Target, a bacterial PepSY domain-containing protein: MKHLLLIGALLLSFSSFAGPGGGHSHGHGHSHSKKSISKEKTSEIGRYHVERLIKAGKIDASWKSSTLDKSEKKKFGKKTEWVVTFDNEKGVKGKKLYIFLKLSGEFVAANFTGK

Starting binder, an antibody Fv: VH: DVHLQESGPGLVKPSQSLSLTCYVTGYSMFLIAYSTWIRQFPGNKLEWMGYIYFLGDTYYNPSLKNRISITRDTSKNQFFLKLNSVTAEDTASYYCAAKLKFKGKPRLYWGQGTTLTVSS VL: QIVLTQSPAIMSASPGEKVTLTCSASSTIKYNSLYWYQQKPGSSPKLWIYSTSNLASGVPARFSGSGSGTSYSLTISSLEAEDGASYFCHQDSSDFWTFGGGTKLEIK

Binder residues are marked HC (heavy chain) or LC (light chain) and numbered sequentially along each chain; unmarked residues are the target's. The site spans helical positions from Glu40 to Glu51 and Ala61 to Ser65, strand residues including Thr67, Leu68, Asp69 and Asp87, and loop residues Asp60, Glu89 and Lys90. Every structure and binding outcome here is computed, not measured. Each round is judged against the working design, the best so far.

## Round 1

HC Leu100 grazes Thr67, and LC Asp92 forms a salt bridge with Lys90. Would HC Leu100Arg + LC Asp92Gly be a predicted upgrade for binding?

No, a large downgrade. No reliable pose emerges. Glycine cannot keep the salt bridge, which may matter, though either swap could be responsible.

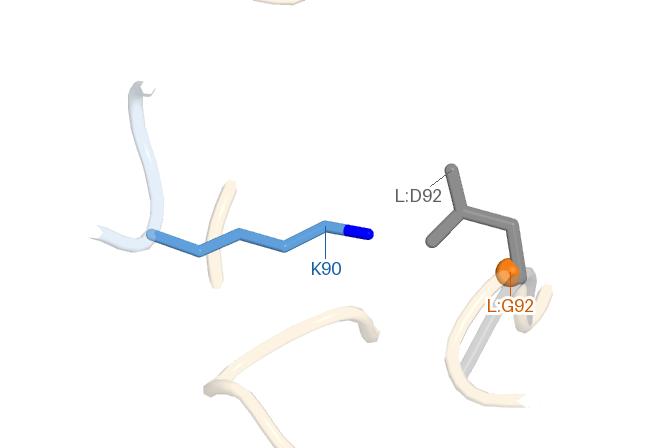
LC Asp92Gly overlaid on the earlier pose near Lys90, with the old side chain gray, the new orange and target residues blue. Here and below, any dashes link polar atoms that lie close in one sampled model; the discussion ignores those that don't recur across predictions.

## Round 2

HC Phe54 rests against Glu44 and Arg47, while LC Asp95 pairs with Lys64. Is the modelled effect of HC Phe54Tyr + LC Asp95Glu on affinity enhancing, neutral or detrimental?

Strongly detrimental. The binder cannot be placed with confidence. An added hydroxyl and a longer acid look conservative, so at least one position may demand a close fit.

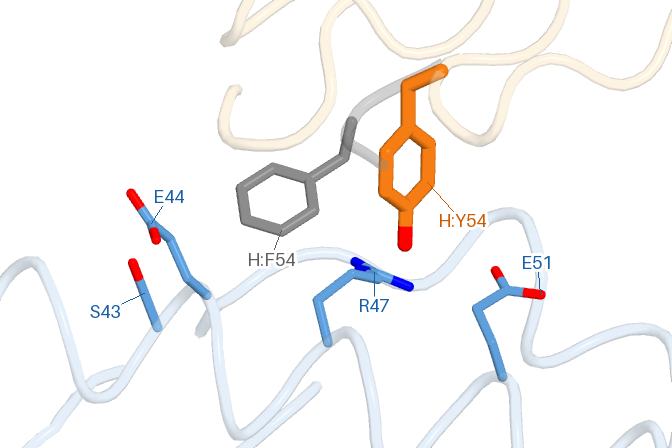
HC Phe54Tyr with Ser43, Glu44, Arg47 and Glu51.

## Round 3

LC Tyr35 hydrogen-bonds to Glu89, and LC Asp95 bridges to Lys64. Do predictions make LC Tyr35Asp + LC Asp95Glu worth synthesizing for tighter binding?

No, it probably binds worse. Neither new residue keeps a steady contact, and HC Tyr51 loses its hydrogen bond to Lys64. Aspartate is probably too short for Glu89 and shares its charge.

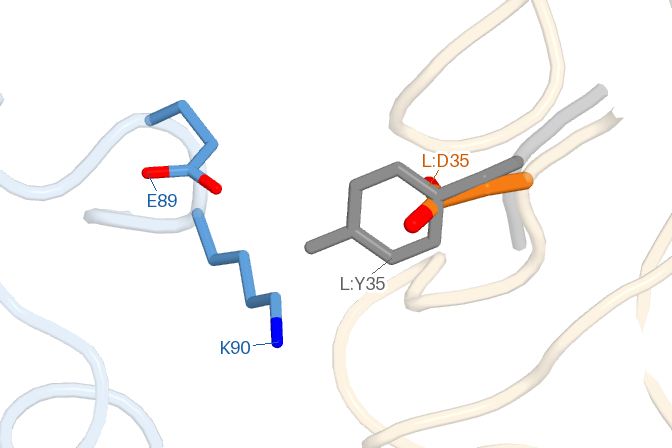
LC Tyr35Asp with Glu89 and Lys90.

## Round 4

In the third heavy-chain loop, HC Pro106 lies against Thr67 and HC Arg107 has no lasting target contact. Is HC Pro106Ser + HC Arg107Gln expected to weaken or strengthen association?

It strengthens it, and both swaps join the working design. HC Ser106 keeps the packing and adds a hydrogen bond to Thr67, while HC Gln107 makes no steady contact. The hydroxyl is a plausible cause, but neither swap is tested alone.

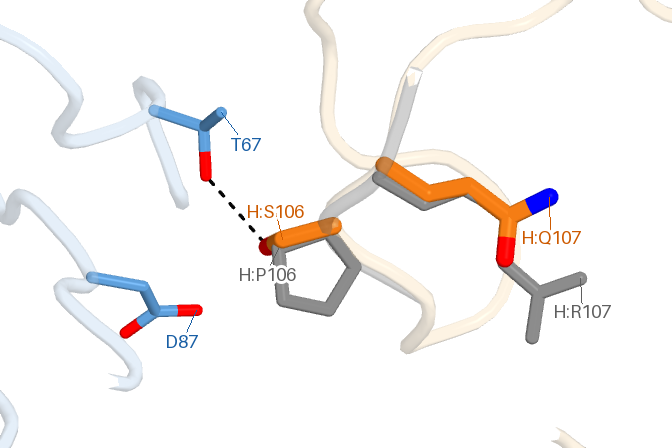
HC Pro106Ser + HC Arg107Gln with Thr67 and Asp87.

## Round 5

HC Tyr27 brushes Leu68, and HC Phe54 covers Ser43, Glu44 and Arg47. Suppose someone makes HC Tyr27Lys + HC Phe54Met: is that an upgrade in modelled binding?

No, a steep downgrade. The pose shifts, HC Lys27 holds no contact, and HC Met54 keeps only Arg47. A flexible chain may cover this helix less well than a flat ring.

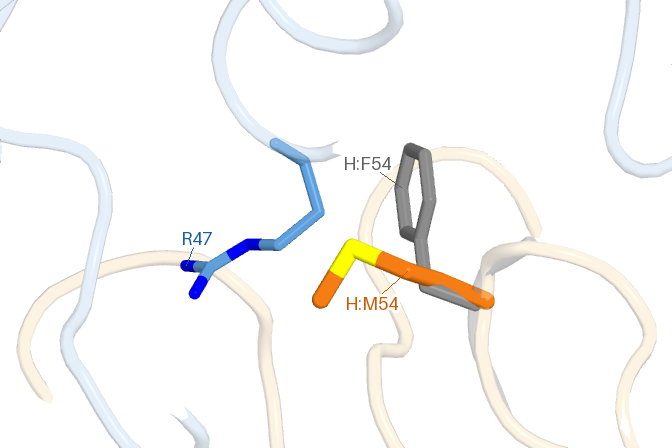
HC Phe54Met near Arg47, with the old binder overlaid on the new pose.

## Round 6

HC Lys101 forms salt bridges with Asp69 and Asp87, close to Lys96, and HC Ser106 bonds to Thr67. How would you classify the predicted effect of HC Lys101Arg + HC Ser106Arg on affinity?

Severely detrimental, with no trustworthy pose. Arginine preserves the charge of HC Lys101, but two bulky guanidinium groups may crowd the strands.

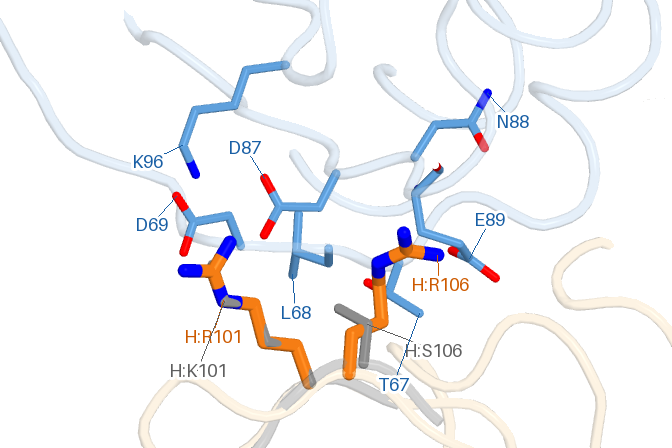
HC Lys101Arg + HC Ser106Arg overlaid on the earlier pose near Thr67, Asp69, Asp87 and Lys96.

## Round 7

HC Tyr34 packs against Lys64 and Ser65, and LC Ser33 hydrogen-bonds to Lys90. Going by the model, is HC Tyr34Gln + LC Ser33Trp worth making?

No, it probably binds far worse. HC Gln34 retains only Ser65, while LC Trp33 meets Ser62 and Lys90. HC Tyr53 loses its bond to the Lys64 backbone. Tryptophan's bulk or glutamine's polarity may disturb the fit.

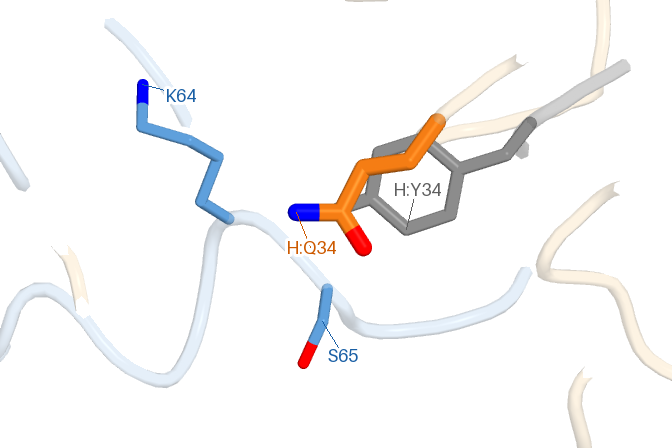
HC Tyr34Gln with Lys64 and Ser65.

## Round 8

HC Phe54 lies over Ser43, Glu44 and Arg47, and HC Ser106 bonds to Thr67. Does HC Phe54Arg + HC Ser106Asp weaken or strengthen the computed association?

It weakens it greatly, leaving no dependable pose. Like charges are a possible reason: the arginine could face Arg47, and the aspartate would approach an acidic patch.

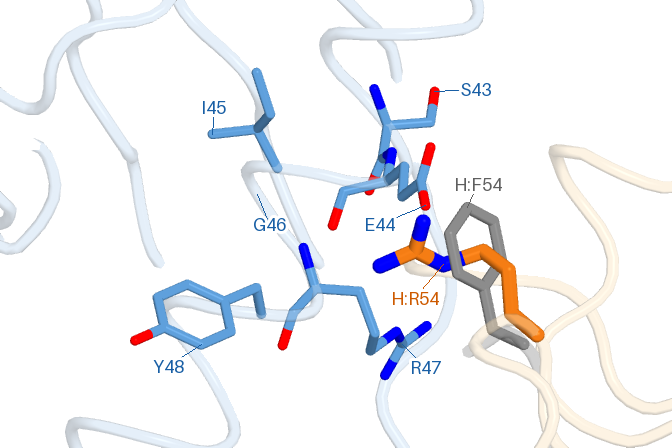
HC Phe54Arg overlaid on the earlier pose beside Ser43 through Tyr48.

## Round 9

HC Phe30 touches Glu40, while LC Ser51 only skims Glu89 and Lys90. Would swapping in HC Phe30Trp + LC Ser51Tyr upgrade predicted binding?

No, it is a major downgrade. HC Trp30 makes a backbone hydrogen bond with Ser43, and LC Tyr51 presses against Glu89 and Lys90. However, HC Lys99 loses its bonds to Glu89 and the Ser65 backbone, suggesting that added bulk displaces more valuable contacts.

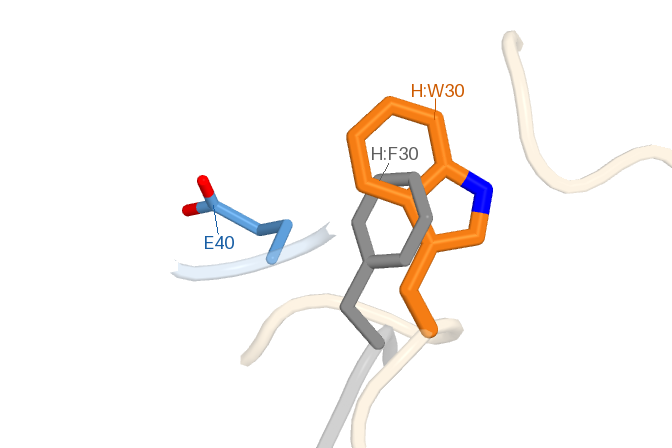
HC Phe30Trp with Glu40.

## Round 10

HC Lys99 bonds to the Ser65 backbone, packs against Thr67 and forms a salt bridge with Glu89. Is HC Lys99Ile enhancing, neutral or detrimental for modelled affinity?

Highly detrimental. Isoleucine only grazes Ser65 and Thr67, and LC Tyr35 also loses its bond to Glu89. This lone swap suggests that lysine's reach and charge help organize the surrounding contacts.

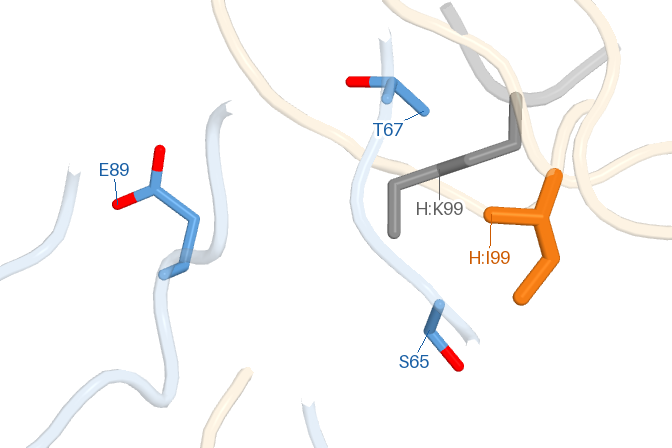
HC Lys99Ile with Ser65, Thr67 and Glu89.

## Round 11

HC Leu31, in the first heavy-chain loop, sits against Leu68. If the goal is tighter binding, do predictions justify synthesizing HC Leu31Arg?

Yes, it is likely worth it, and the working design takes this swap. Arginine keeps the Leu68 contact and adds a hydrogen bond to the Asp69 backbone. Its hydrocarbon stem probably stands in for leucine while its tip reaches polar groups.

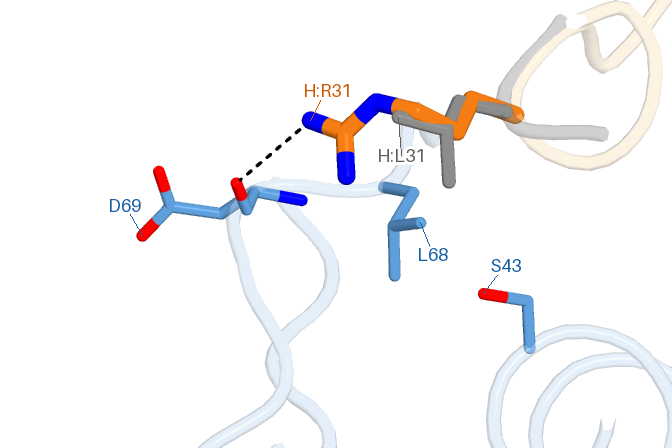
HC Leu31Arg with Ser43, Leu68 and Asp69.

## Round 12

LC Tyr31 spreads across Asp60, Ser62 and Lys90. Should LC Tyr31Ser weaken or strengthen association in the model?

It weakens it. Serine makes no stable contact, and new packing between LC Asn32 and Lys90 does not compensate. The ring's broad surface seems to be what counts.

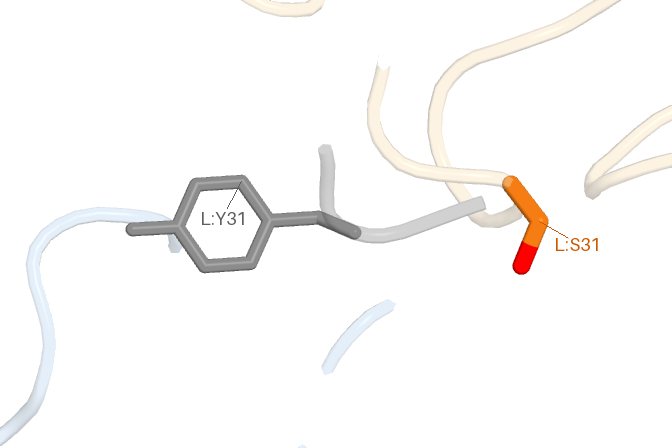
LC Tyr31Ser, with the old binder overlaid on the new pose and no target residue near enough to draw.

## Round 13

HC Tyr34 touches Lys64 and Ser65 and now bonds to the Ser65 backbone; LC Ser33 bonds to Lys90. Suppose they undergo HC Tyr34Ile + LC Ser33Ala: is the expected binding an upgrade?

Yes, an upgrade, and both swaps are carried forward. HC Ile34 packs against Ser65, LC Ala33 against Lys90, and HC Ala33 now meets Arg47. Several hydrogen bonds disappear, including that from HC Arg31 to Asp69, so the contacts do not readily explain the gain. Compact nonpolar residues may fit better than the round 7 pair.

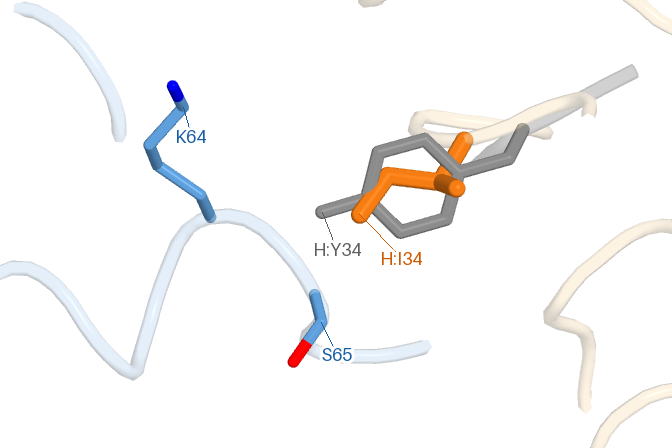
HC Tyr34Ile with Lys64 and Ser65.

## Round 14

HC Tyr27 lightly contacts Leu68, and HC Ala33 sits against Arg47. Which describes the computed effect of HC Tyr27Lys + HC Ala33Phe on affinity: enhancing, neutral or detrimental?

Detrimental, by a wide margin. HC Phe33 reaches both Arg47 and Phe86, while HC Lys27 again holds no contact. The new ring may crowd the interface, but HC Tyr27Lys also features in round 5 and could itself unsettle the loop.

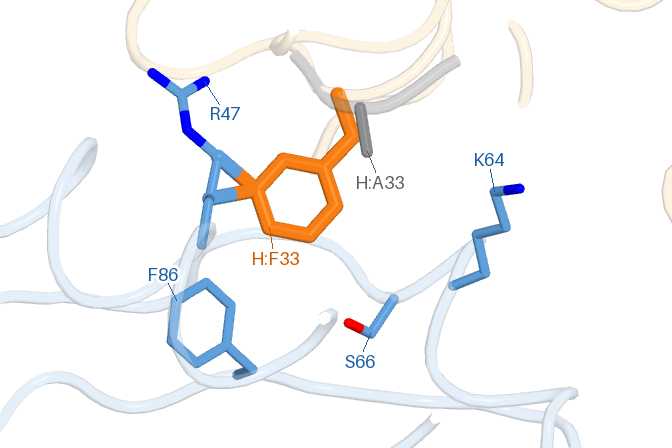
HC Ala33Phe with Arg47, Lys64, Ser66 and Phe86.

## Round 15

HC Ser106 both packs against Thr67 and hydrogen-bonds to it. On predicted binding, is HC Ser106Tyr worth synthesizing?

No, it likely binds much worse. Tyrosine bonds to Ser65 and leans on Glu89 instead, and HC Lys99 also loses Thr67. With arginine and aspartate faring badly in earlier pairs, this position appears to favor a small, uncharged residue.

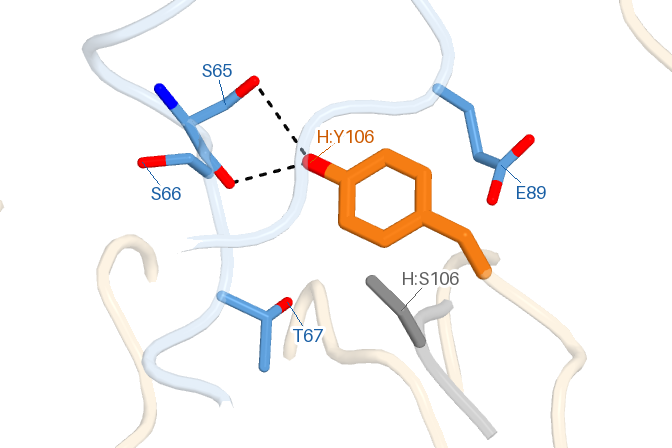
HC Ser106Tyr with Ser65, Ser66, Thr67 and Glu89.

## Round 16

HC Lys101 pairs with Asp69 and Asp87, and LC Ala33 touches Lys90. Is HC Lys101Tyr + LC Ala33Glu predicted to weaken or strengthen association?

It weakens it sharply, and no convincing pose forms. Tyrosine cannot make the salt bridges, and glutamate may be too large or be repelled by Glu89.

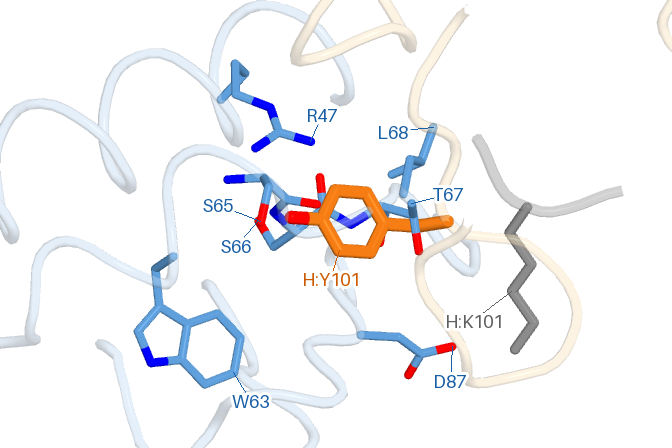
HC Lys101Tyr overlaid on the earlier pose near Arg47, Thr67, Leu68 and Asp87.

## Round 17

HC Tyr53 hydrogen-bonds to Glu51 and packs against it and Lys64; LC Tyr31 covers Asp60, Ser62 and Lys90. Would HC Tyr53Pro + LC Tyr31Gln be an upgrade for modelled binding?

No, a downgrade. HC Pro53 keeps only Lys64, and LC Gln31 has no steady partner. As in round 12, lost aromatic surface is a likely cause, here alongside the missing Glu51 bond.

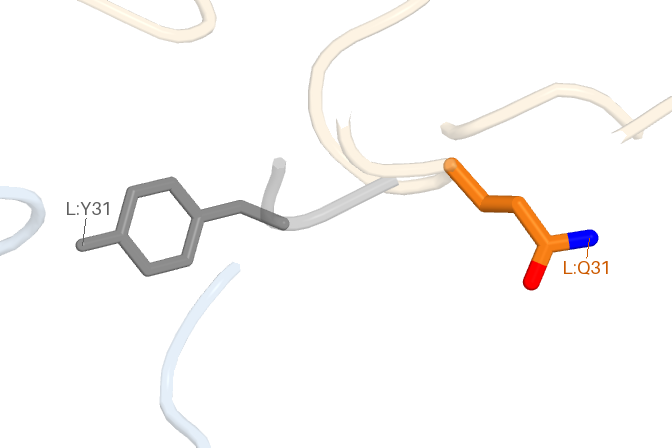
LC Tyr31Gln, with the old binder overlaid on the new pose and no target residue within drawing range.

## What the predictions favor

The best design comes from round 13 and carries HC Leu31Arg + HC Tyr34Ile + HC Pro106Ser + HC Arg107Gln + LC Ser33Ala. It is predicted to bind far better than the start, with a confidently modelled interface.

Final sequence: VH: DVHLQESGPGLVKPSQSLSLTCYVTGYSMFRIAISTWIRQFPGNKLEWMGYIYFLGDTYYNPSLKNRISITRDTSKNQFFLKLNSVTAEDTASYYCAAKLKFKGKSQLYWGQGTTLTVSS VL: QIVLTQSPAIMSASPGEKVTLTCSASSTIKYNALYWYQQKPGSSPKLWIYSTSNLASGVPARFSGSGSGTSYSLTISSLEAEDGASYFCHQDSSDFWTFGGGTKLEIK

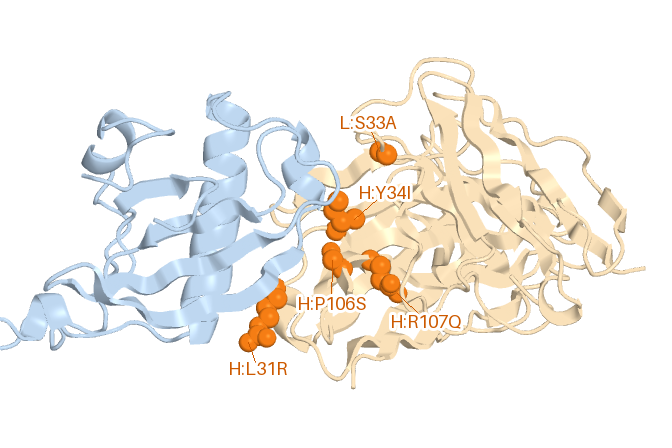
The final complex, with the target pale blue, the binder pale orange and changed side chains as orange spheres.

The predictions favor complementary charges: HC Lys99 for Glu89, HC Lys101 for Asp69 and Asp87, LC Asp92 for Lys90 and LC Asp95 for Lys64. They also favor keeping rings, with LC Tyr31 over Asp60, Ser62 and Lys90, HC Phe54 on Arg47, and HC Tyr53 and LC Tyr35 bonding to Glu51 and Glu89. Leu68 suits the long stem of HC Arg31, Thr67 the small hydroxyl of HC Ser106, and Ser65 and Lys90 the compact HC Ile34 and LC Ala33.

Single swaps support the choices at HC 31, HC 99, HC 106 and LC 31; the rest depend on paired changes. The models argue against removing salt bridges, trimming contacting rings, or adding bulk at HC 33, HC 106, LC 33 and LC 51, even when the larger residue finds new contacts.